Mutations in a minibinder against the nitrite reductase small subunit NirD

The target is the nitrite reductase small subunit NirD from Actinomycetota.

Target sequence: MTLLEQPLAPTPAGIAPTVAAAGFHPVCAIDRLTPDRGVAALVEGTAVALFHLSGGEIAAIDNVDPASGASVLSRGIVGEVEGVPTVASPLYKQRFDLRSGRCLDDEARAVRAHEVRCEAGVVHVRLRR

Starting binder sequence: LPRYEKLRILKSEIEYQGSPDPRKLLMEAVDEDGNEYFVSPSKEPDYRIYVEDGELMIDVRLN

A model of the two together, with the target as the first chain:
Amino acid sequence: MTLLEQPLAPTPAGIAPTVAAAGFHPVCAIDRLTPDRGVAALVEGTAVALFHLSGGEIAAIDNVDPASGASVLSRGIVGEVEGVPTVASPLYKQRFDLRSGRCLDDEARAVRAHEVRCEAGVVHVRLRR
Amino acid sequence: LPRYEKLRILKSEIEYQGSPDPRKLLMEAVDEDGNEYFVSPSKEPDYRIYVEDGELMIDVRLN
């Protein structure tokens, strides 16, 4: 286990201790993320969709579309509603806010939005909840 | 009951021995439905990389 995780090194001042803290896992080099396209990852047995947004923000949400149970959100169409980045499911077309995980088309639906950090060119994810 | 996802590794530059480069710990794999993933090893007590029919495979424990 420990050989595959980032070393517990001191974090620079002013940065949250997110990468050095327990729970963050490396996923991919940031240059593997094409802006406005999703990728899928398995983190601690959970499927996660990662998006590198055109403003430089990286977002992570569950990859499973709650309407279908299919692991597909990384293949969705990235968009924007009133400044909020979204992804539309390729199956049911419901749109999810990439920062909060809320569904814009159905208040009863949401996915988890996970914590993301980039250190030394590597994207890390910590699963929420 | 542990569950495992069986994936076929597409490209891997995994290097266990002494490498500080995180990119050498990252795998790209595909499930039987053709969905591609980056695989981040974690606290899994059992994951297994092996060869089946000339292909690199990984079993990933689901939580």

All structures here are computer models, and each effect on binding is an estimate drawn from them that no experiment has tested.

1. F38V comes out far behind the starting design in the prediction. Binder Phe38, on strand 3, rests its ring against target Cys28, Arg32, Val39 and Ala41, while its backbone hydrogen-bonds to the backbone of target Ala40 and Leu42. With valine, the binder has no reliable placement on the target. The likely reason is that such a short side chain cannot cover the patch that the ring spans.

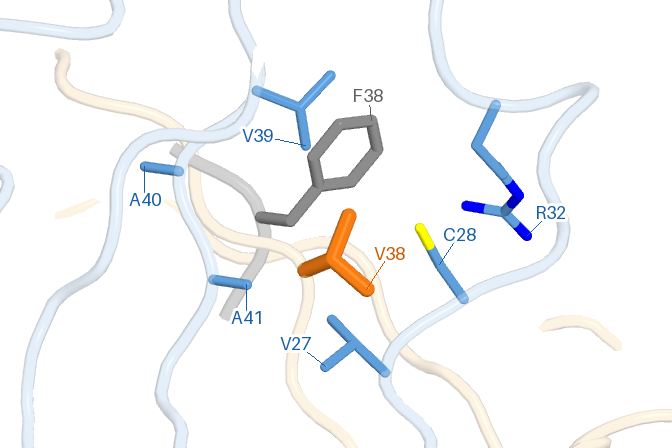
F38V with the old side chain in gray, the new one in orange, and target residues including Cys28, Arg32, Val39 and Ala41 in blue. Throughout, dashed lines are the polar contacts of just the one model drawn; only those that persist from model to model count as bonds in the text.

2. F38I/E44F also falls far behind the start in the prediction, without a trustworthy docked arrangement. Binder Glu44 is a loop residue with no stable target contact, so suspicion falls on position 38, although the mutations are not separated. Isoleucine is hydrophobic and suits a strand, but it lacks phenylalanine's reach and flat face.

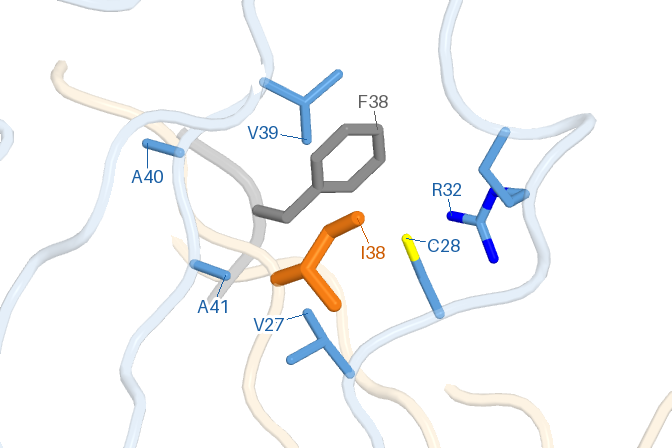
F38I beside target Cys28, Arg32, Val39 and Ala41.

3. The prediction puts S40P behind the start. Binder Ser40, further along strand 3, hydrogen-bonds to the backbone of target Pro26 and pairs, main chain to main chain, with target Leu42. The proline variant cannot be placed with confidence. Proline has neither a hydroxyl nor an amide hydrogen, so it probably disrupts both interactions.

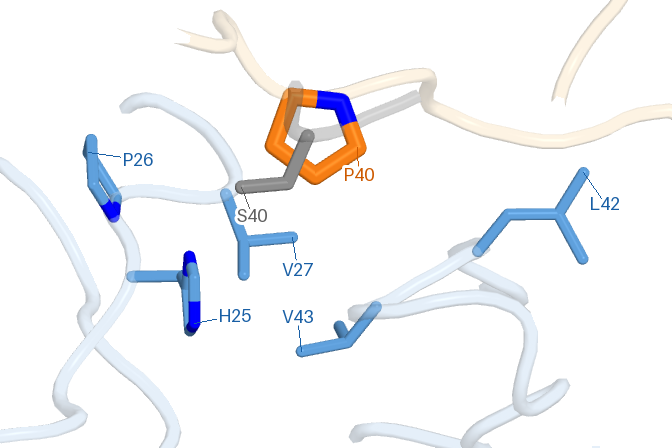
S40P with target Pro26, Leu42 and Val43.

4. Y37W/K43P comes out about level with the start in the prediction and is not kept. On binder strand 3, Tyr37 lies against target Ala40, Ala41 and Leu42; tryptophan trades Leu42 for Ala47. Binder loop position 43 makes no lasting contact either way. The binder shifts, gaining contacts with target Pro26, Leu42 and Val43, but its Phe38 leaves target Ala41 and its Asn63 loses a hydrogen bond to target Glu44. These changes may simply cancel.

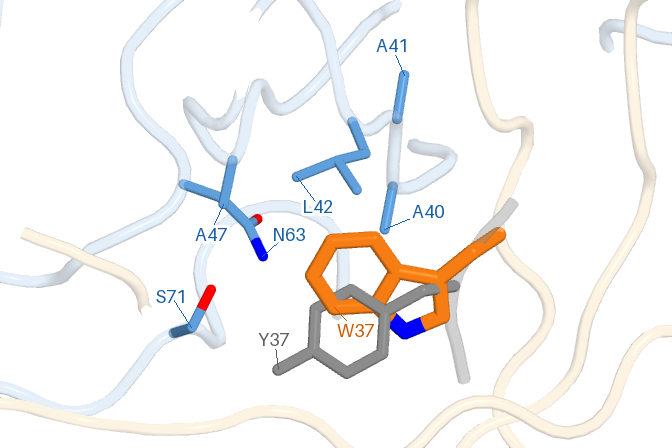
Y37W among target Ala40, Ala41, Leu42 and Ala47.

5. With Y16F/L62R the prediction is essentially unchanged, so the start remains the current lead. Binder position 16, on strand 1, has no stable contact with either ring. On strand 5, binder Leu62 only grazes target Gly45, whereas arginine lies against target Leu42 and Gly45 and hydrogen-bonds to the Gly45 backbone. The cost of ordering and desolvating a long charged side chain may offset these gains.

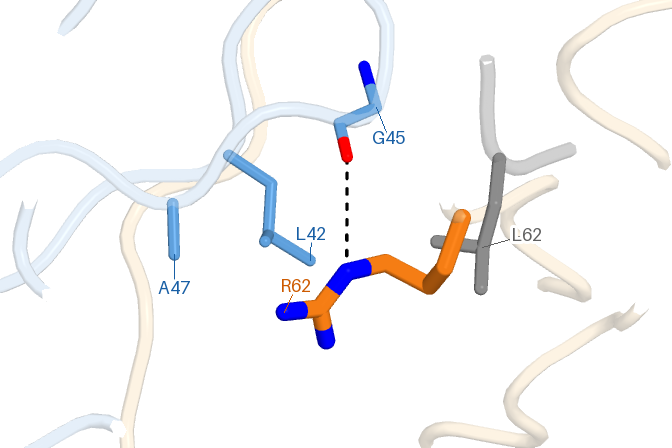
L62R near target Leu42, Gly45 and Ala47.

6. F38D/R61T lands far behind the current lead in the prediction, and no dependable complex emerges. Binder Arg61, on strand 5, has only a glancing contact with target Gly45 to lose. F38D is the likelier cause, since it removes the ring and brings a short, charged side chain to a largely nonpolar patch.

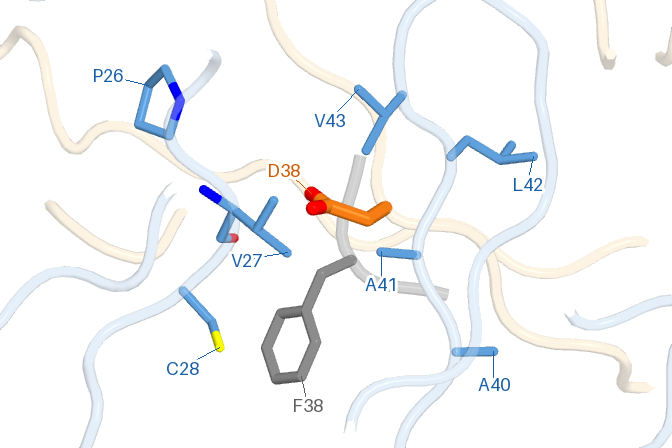
F38D, with the variant laid onto the earlier design's pose, near target Cys28, Ala40, Ala41 and Leu42.

7. P41V comes out far ahead in the prediction and becomes the current lead. This strand 3 position hardly meets the target: proline brushes target His25, and valine brushes target Glu44. The binder shifts, however, so that its Glu5 reaches target Leu42 and its Lys24 hydrogen-bonds to target His25 and leans on Pro26, while binder Tyr37 gives up target Ala41. Valine's own contacts do not explain the gain. Plausibly, replacing proline with a strand-favoring residue lets the pairing strand sit better against the target.

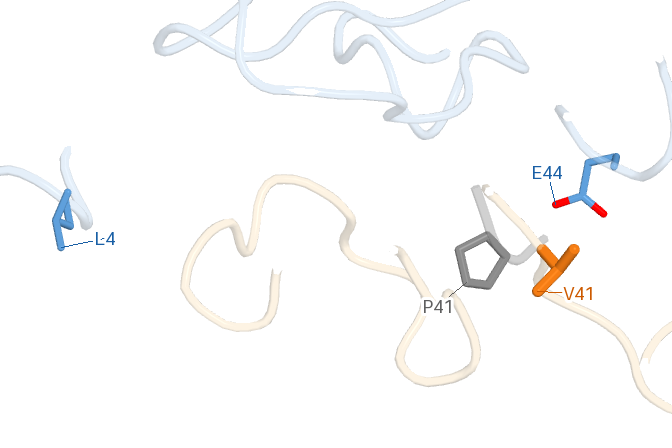
P41V with target Leu4 and Glu44.

8. In the prediction, N35D/Y37H finishes far behind the current lead. Both positions are on binder strand 3, where Asn35 skims target Arg75 and Tyr37 covers target Ala40 and Leu42. The variant has no reliable binding mode, despite the attraction one might expect between aspartate and arginine. The smaller, more polar histidine may cover that surface poorly, but either mutation could be responsible.

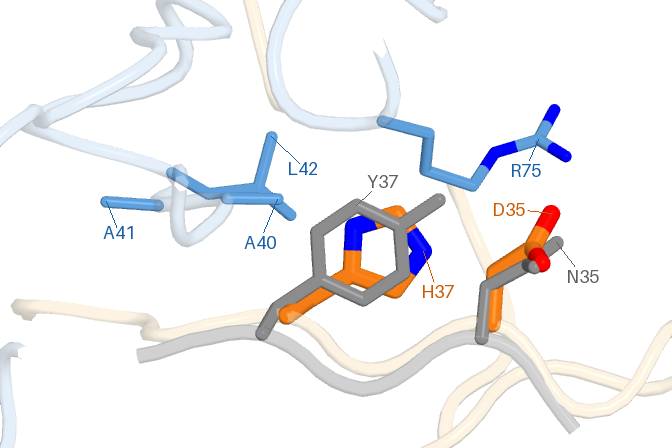
N35D/Y37H, with the variant laid onto the earlier design's pose, beside target Ala40, Ala41, Leu42 and Arg75.

9. V60M/L62F drops far behind in the prediction. In the current lead, binder Val60 sits against target Leu42, and its strand 5 neighbor Leu62 lightly touches target Leu42 and Gly45. Neither replacement holds a stable contact. Binder Asn63 also loses its backbone pairing with target Gly45, and binder Glu5 leaves target Leu42. The bulkier side chains seem to lift the binder's C-terminal end away, and new contacts from its Pro2 and Tyr4 do not compensate.

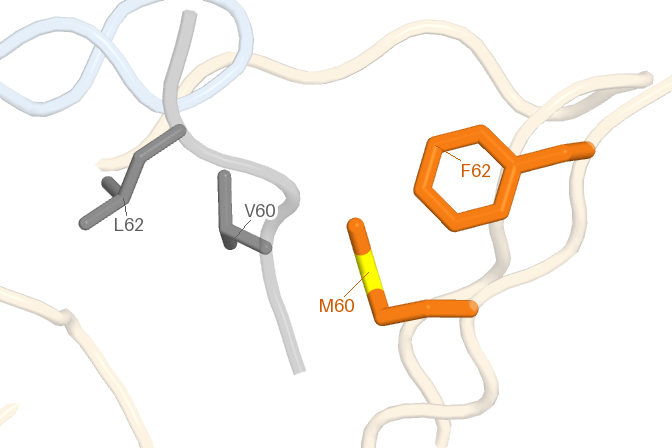
V60M/L62F, with the old binder laid onto the new pose and no target residue close enough to draw.

10. E13Q/R61V roughly ties with the current lead in the prediction and is not carried forward. Binder Glu13, on strand 1, forms a salt bridge with target Arg32 that glutamine gives up, while position 61 just grazes target Gly45 as either residue. This salt bridge appears dispensable, perhaps because binder Glu28 can also pair with that arginine.

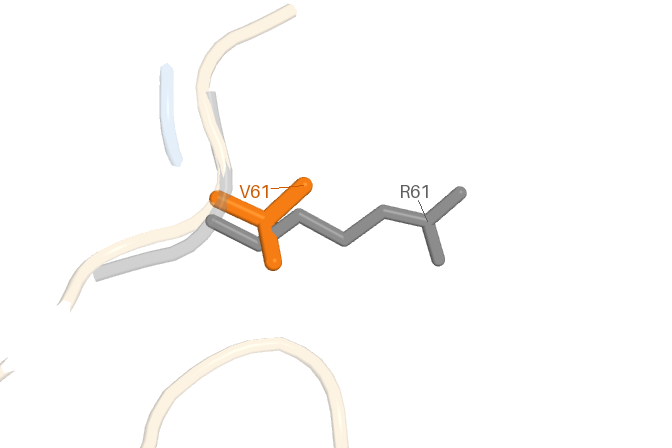
R61V, with no target residue near enough to be shown.

11. L7M comes out behind the current lead in the prediction. On binder strand 1, Leu7 scarcely reaches target Leu42, whereas methionine makes fuller contact with it, and binder Tyr37 regains target Ala41. The contacts therefore do not account for the setback.

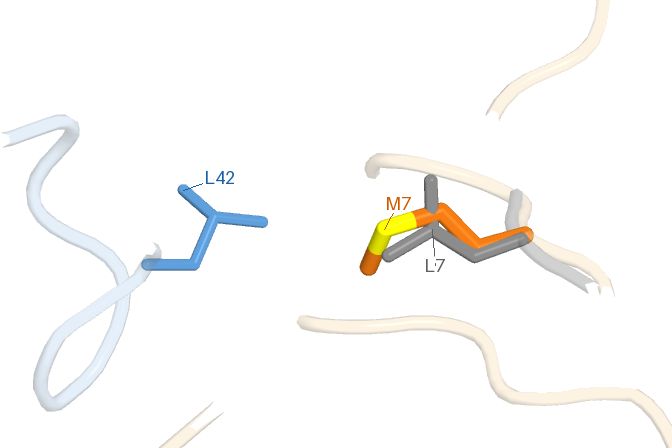
L7M next to target Leu42.

12. P22N/K24Y moves ahead in the prediction, and both mutations join P41V in the current lead. In a binder loop, Asn22 brushes target Ala20, where proline had no steady contact. On strand 2, binder Tyr24 keeps the lysine's hydrogen bond to target His25 and contact with Pro26, and gives up a salt bridge to target Glu44 while adding packing against His25. Binder Glu15 now meets target Pro26, and binder Gln17 reaches target Ala20 and hydrogen-bonds to the backbone of target Phe24. An aromatic ring plausibly suits the histidine and proline surfaces, though neither mutation is tested alone.

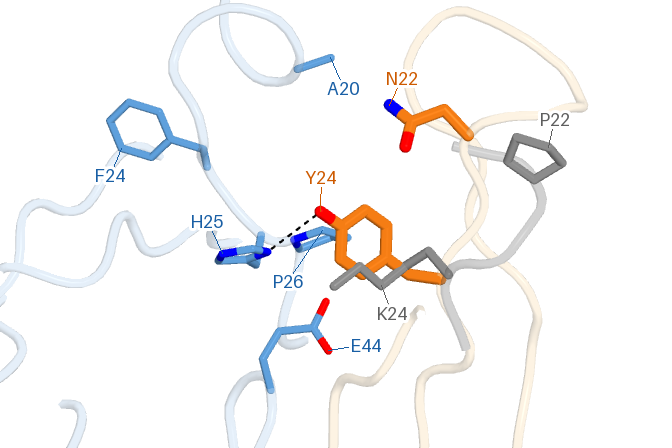
P22N/K24Y with target Ala20, Phe24, His25, Pro26 and Glu44.

13. Y37W/K43P, now made in the current lead, ends up far behind in the prediction. Binder Tyr37 here touches only target Ala40, and tryptophan spreads over Ala40, Ala41, Leu42 and Ala47. Binder Pro43 loses the lysine's slight contact with target Glu44, and binder Asp46 no longer sits near that like charge. Little of this looks harmful, so the contacts leave the result unexplained. The same pair is neutral in step 4, which shows how much an effect can depend on the surrounding sequence.

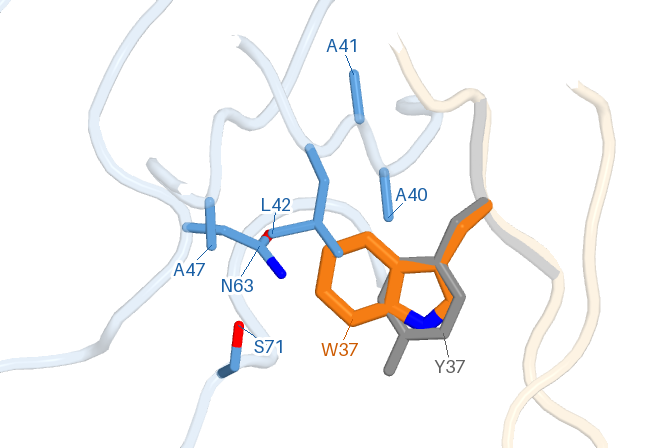
Y37W alongside target Ala40, Ala41, Leu42 and Ala47.

14. The prediction places S40G/N63T far behind the current lead. Binder Ser40 hydrogen-bonds to the backbone of target Pro26, Leu42 and Glu44, and glycine retains only faint contacts. At the binder's C-terminus, Asn63 bonds to the backbone of target Glu44 and Gly45, while threonine rests on Gly45 and bonds to target Thr46. The binder shifts, bringing its Tyr24 to target Val122 and His124 but costing its Glu5, Glu15 and Gln17 their packing. Glycine's flexibility may loosen the paired strand, although this step alone cannot divide the blame.

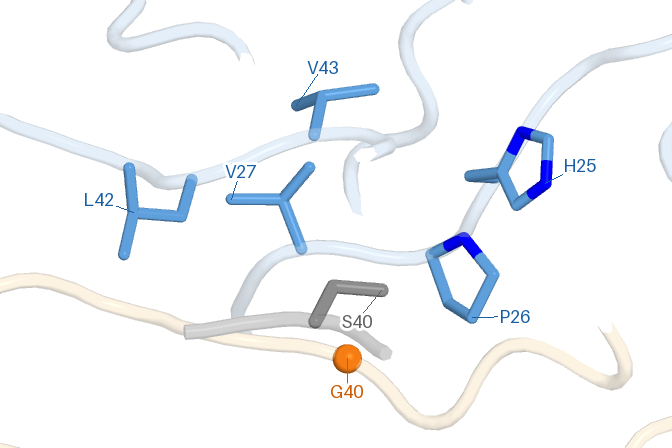
S40G with target Pro26, Val27 and Leu42.

15. Y24I/L62F comes out far behind in the prediction. Binder Ile24 still touches target Pro26 but loses both the packing and the hydrogen bond that tyrosine makes with target His25. Binder Phe62 settles on target Gly45, which leucine only skims; binder Tyr37 gains target Leu42, and binder Leu26 loses target Val27. Losing the histidine contacts is a reasonable explanation, but L62F is also present in step 9 and may contribute.

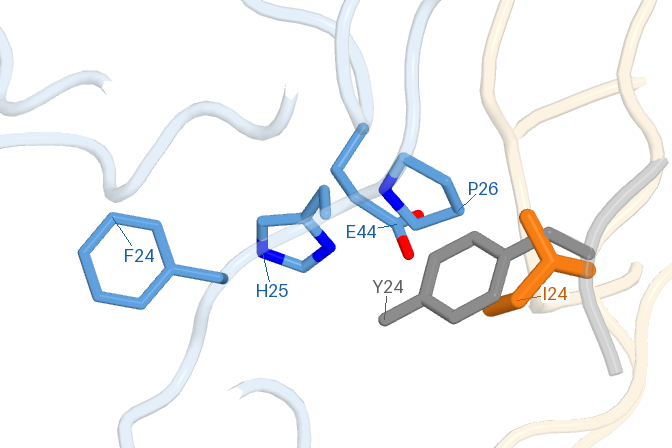
Y24I near target Phe24, His25 and Pro26.

16. N63T alone runs about level with the current lead in the prediction and is not kept. Binder Thr63 preserves the backbone pairing with target Gly45, packs against it, and exchanges the hydrogen bond to target Glu44 for one to Thr46. This looks like an even trade between small polar residues, and it points to S40G as the main cause of the loss in step 14.

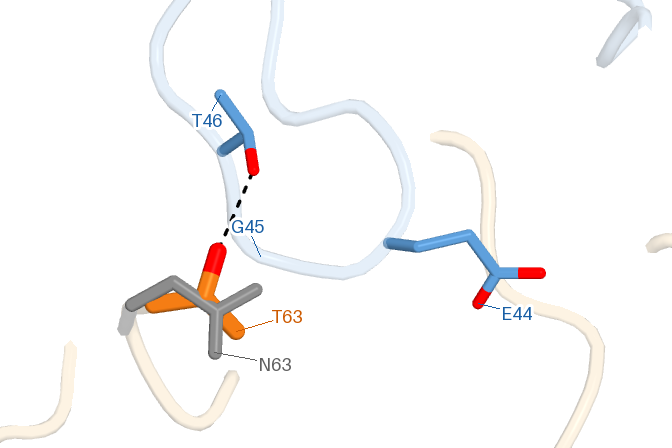
N63T beside target Glu44, Gly45 and Thr46.

17. Y37F/K43N makes no real difference to the prediction, and the current lead stands. Binder Phe37 rests on target Ala40 as tyrosine does, and binder Asn43 grazes target Glu44 as lysine does. Elsewhere, binder Gln17 picks up target Val19, binder Val60 leaves target Leu42, and binder Asp46 moves clear of target Glu44. Neither the tyrosine hydroxyl nor the lysine charge seems essential.

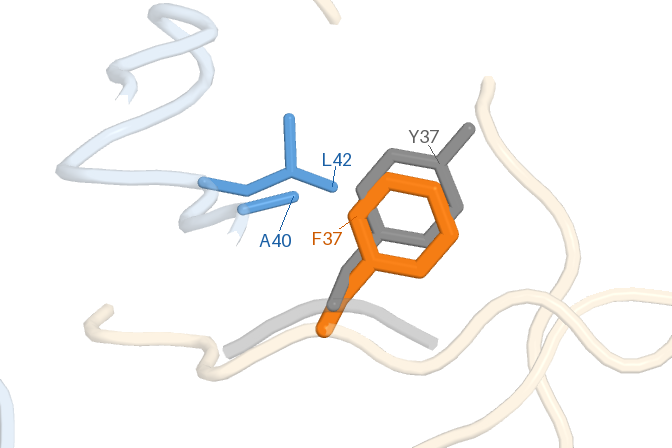
Y37F with target Ala40 and Leu42.

18. E15Y/Y37Q comes out ahead in the prediction and becomes the current lead. On strand 1, binder Glu15 touches only target Pro26, while tyrosine extends across Pro26, Val122 and His124. Binder Gln37 keeps the contact with target Ala40. Binder Gln17 adds target Val19 and His124, and binder Leu62 closes on target Leu42, though binder Leu26 loses target Val27. A ring probably suits this mostly nonpolar surface better than a carboxylate, but the gain belongs to the pair.

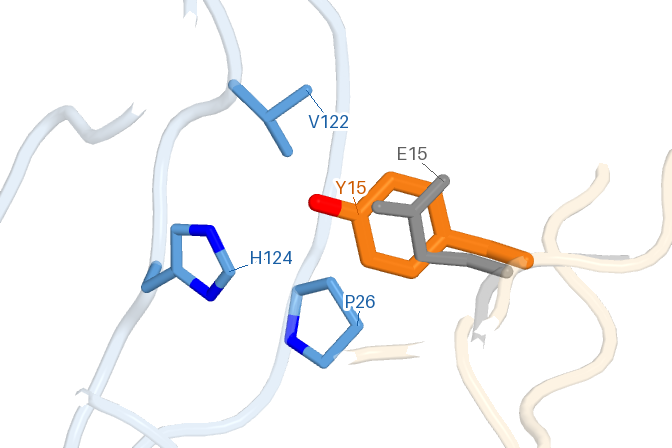
E15Y against target Pro26, Val122 and His124.

19. N35M/F38D falls far behind the current lead in the prediction, with no credible placement on the target. Binder Asn35 has only a marginal contact with target Arg75, whereas binder Phe38 still covers target Cys28, Arg32, Val39 and Ala41. As in step 6, losing the ring is the probable cause, and the contacts gained elsewhere do not rescue the design.

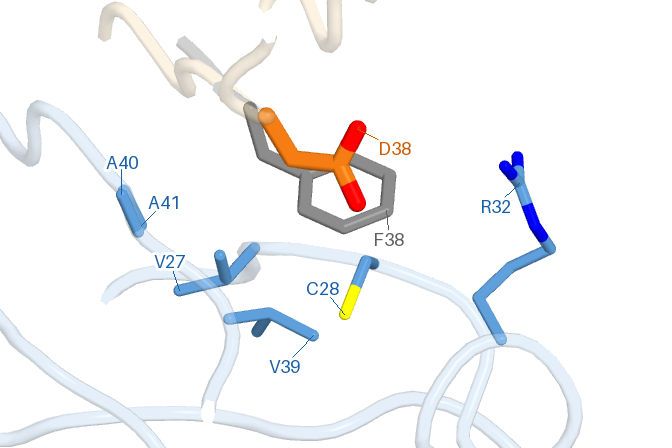
F38D, with the variant laid onto the earlier design's pose, among target Cys28, Arg32, Val39 and Ala41.

The best design is that of step 18, which carries E15Y/P22N/K24Y/Y37Q/P41V. It comes out far ahead of the start in the prediction, and its interface is modeled with confidence.

Final binder sequence: LPRYEKLRILKSEIYYQGSPDNRYLLMEAVDEDGNEQFVSVSKEPDYRIYVEDGELMIDVRLN

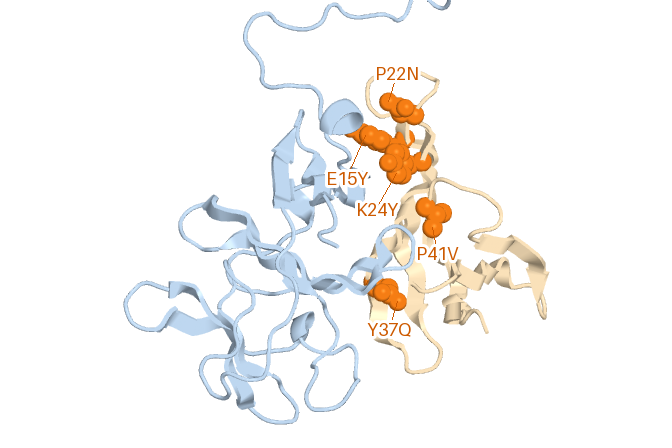
The whole final complex, with the target in pale blue, the binder in pale orange, and side chains that differ from the start as orange spheres.

Against NirD, the predictions favor a binder whose strand 3 pairs with the target backbone at Ala40, Leu42 and Glu44. On that binder strand they favor phenylalanine at 38 to cover the patch around target Cys28, serine at 40 to hydrogen-bond to the target Pro26 backbone, and valine over proline at 41. Binder position 37 need not be aromatic, since glutamine keeps the contact with target Ala40.

Beside this strand, the favored design has tyrosines at binder positions 15 and 24, together covering target His25, Pro26, Val122 and His124, although each arrives with a second mutation. Binder Gln17 adds hydrogen bonds nearby, and binder Glu28 pairs with target Arg32. At the binder's C-terminal end, Val60 and Leu62 supply aliphatic packing against target Leu42, and either asparagine or threonine serves at 63.

The predictions disfavor valine, isoleucine or aspartate at binder position 38, proline or glycine at 40, and methionine at 7. With less certainty, because the mutations come in pairs, they also disfavor isoleucine at 24 and bulkier residues at 60 and 62. Extra contacts alone do not ensure stronger predicted binding.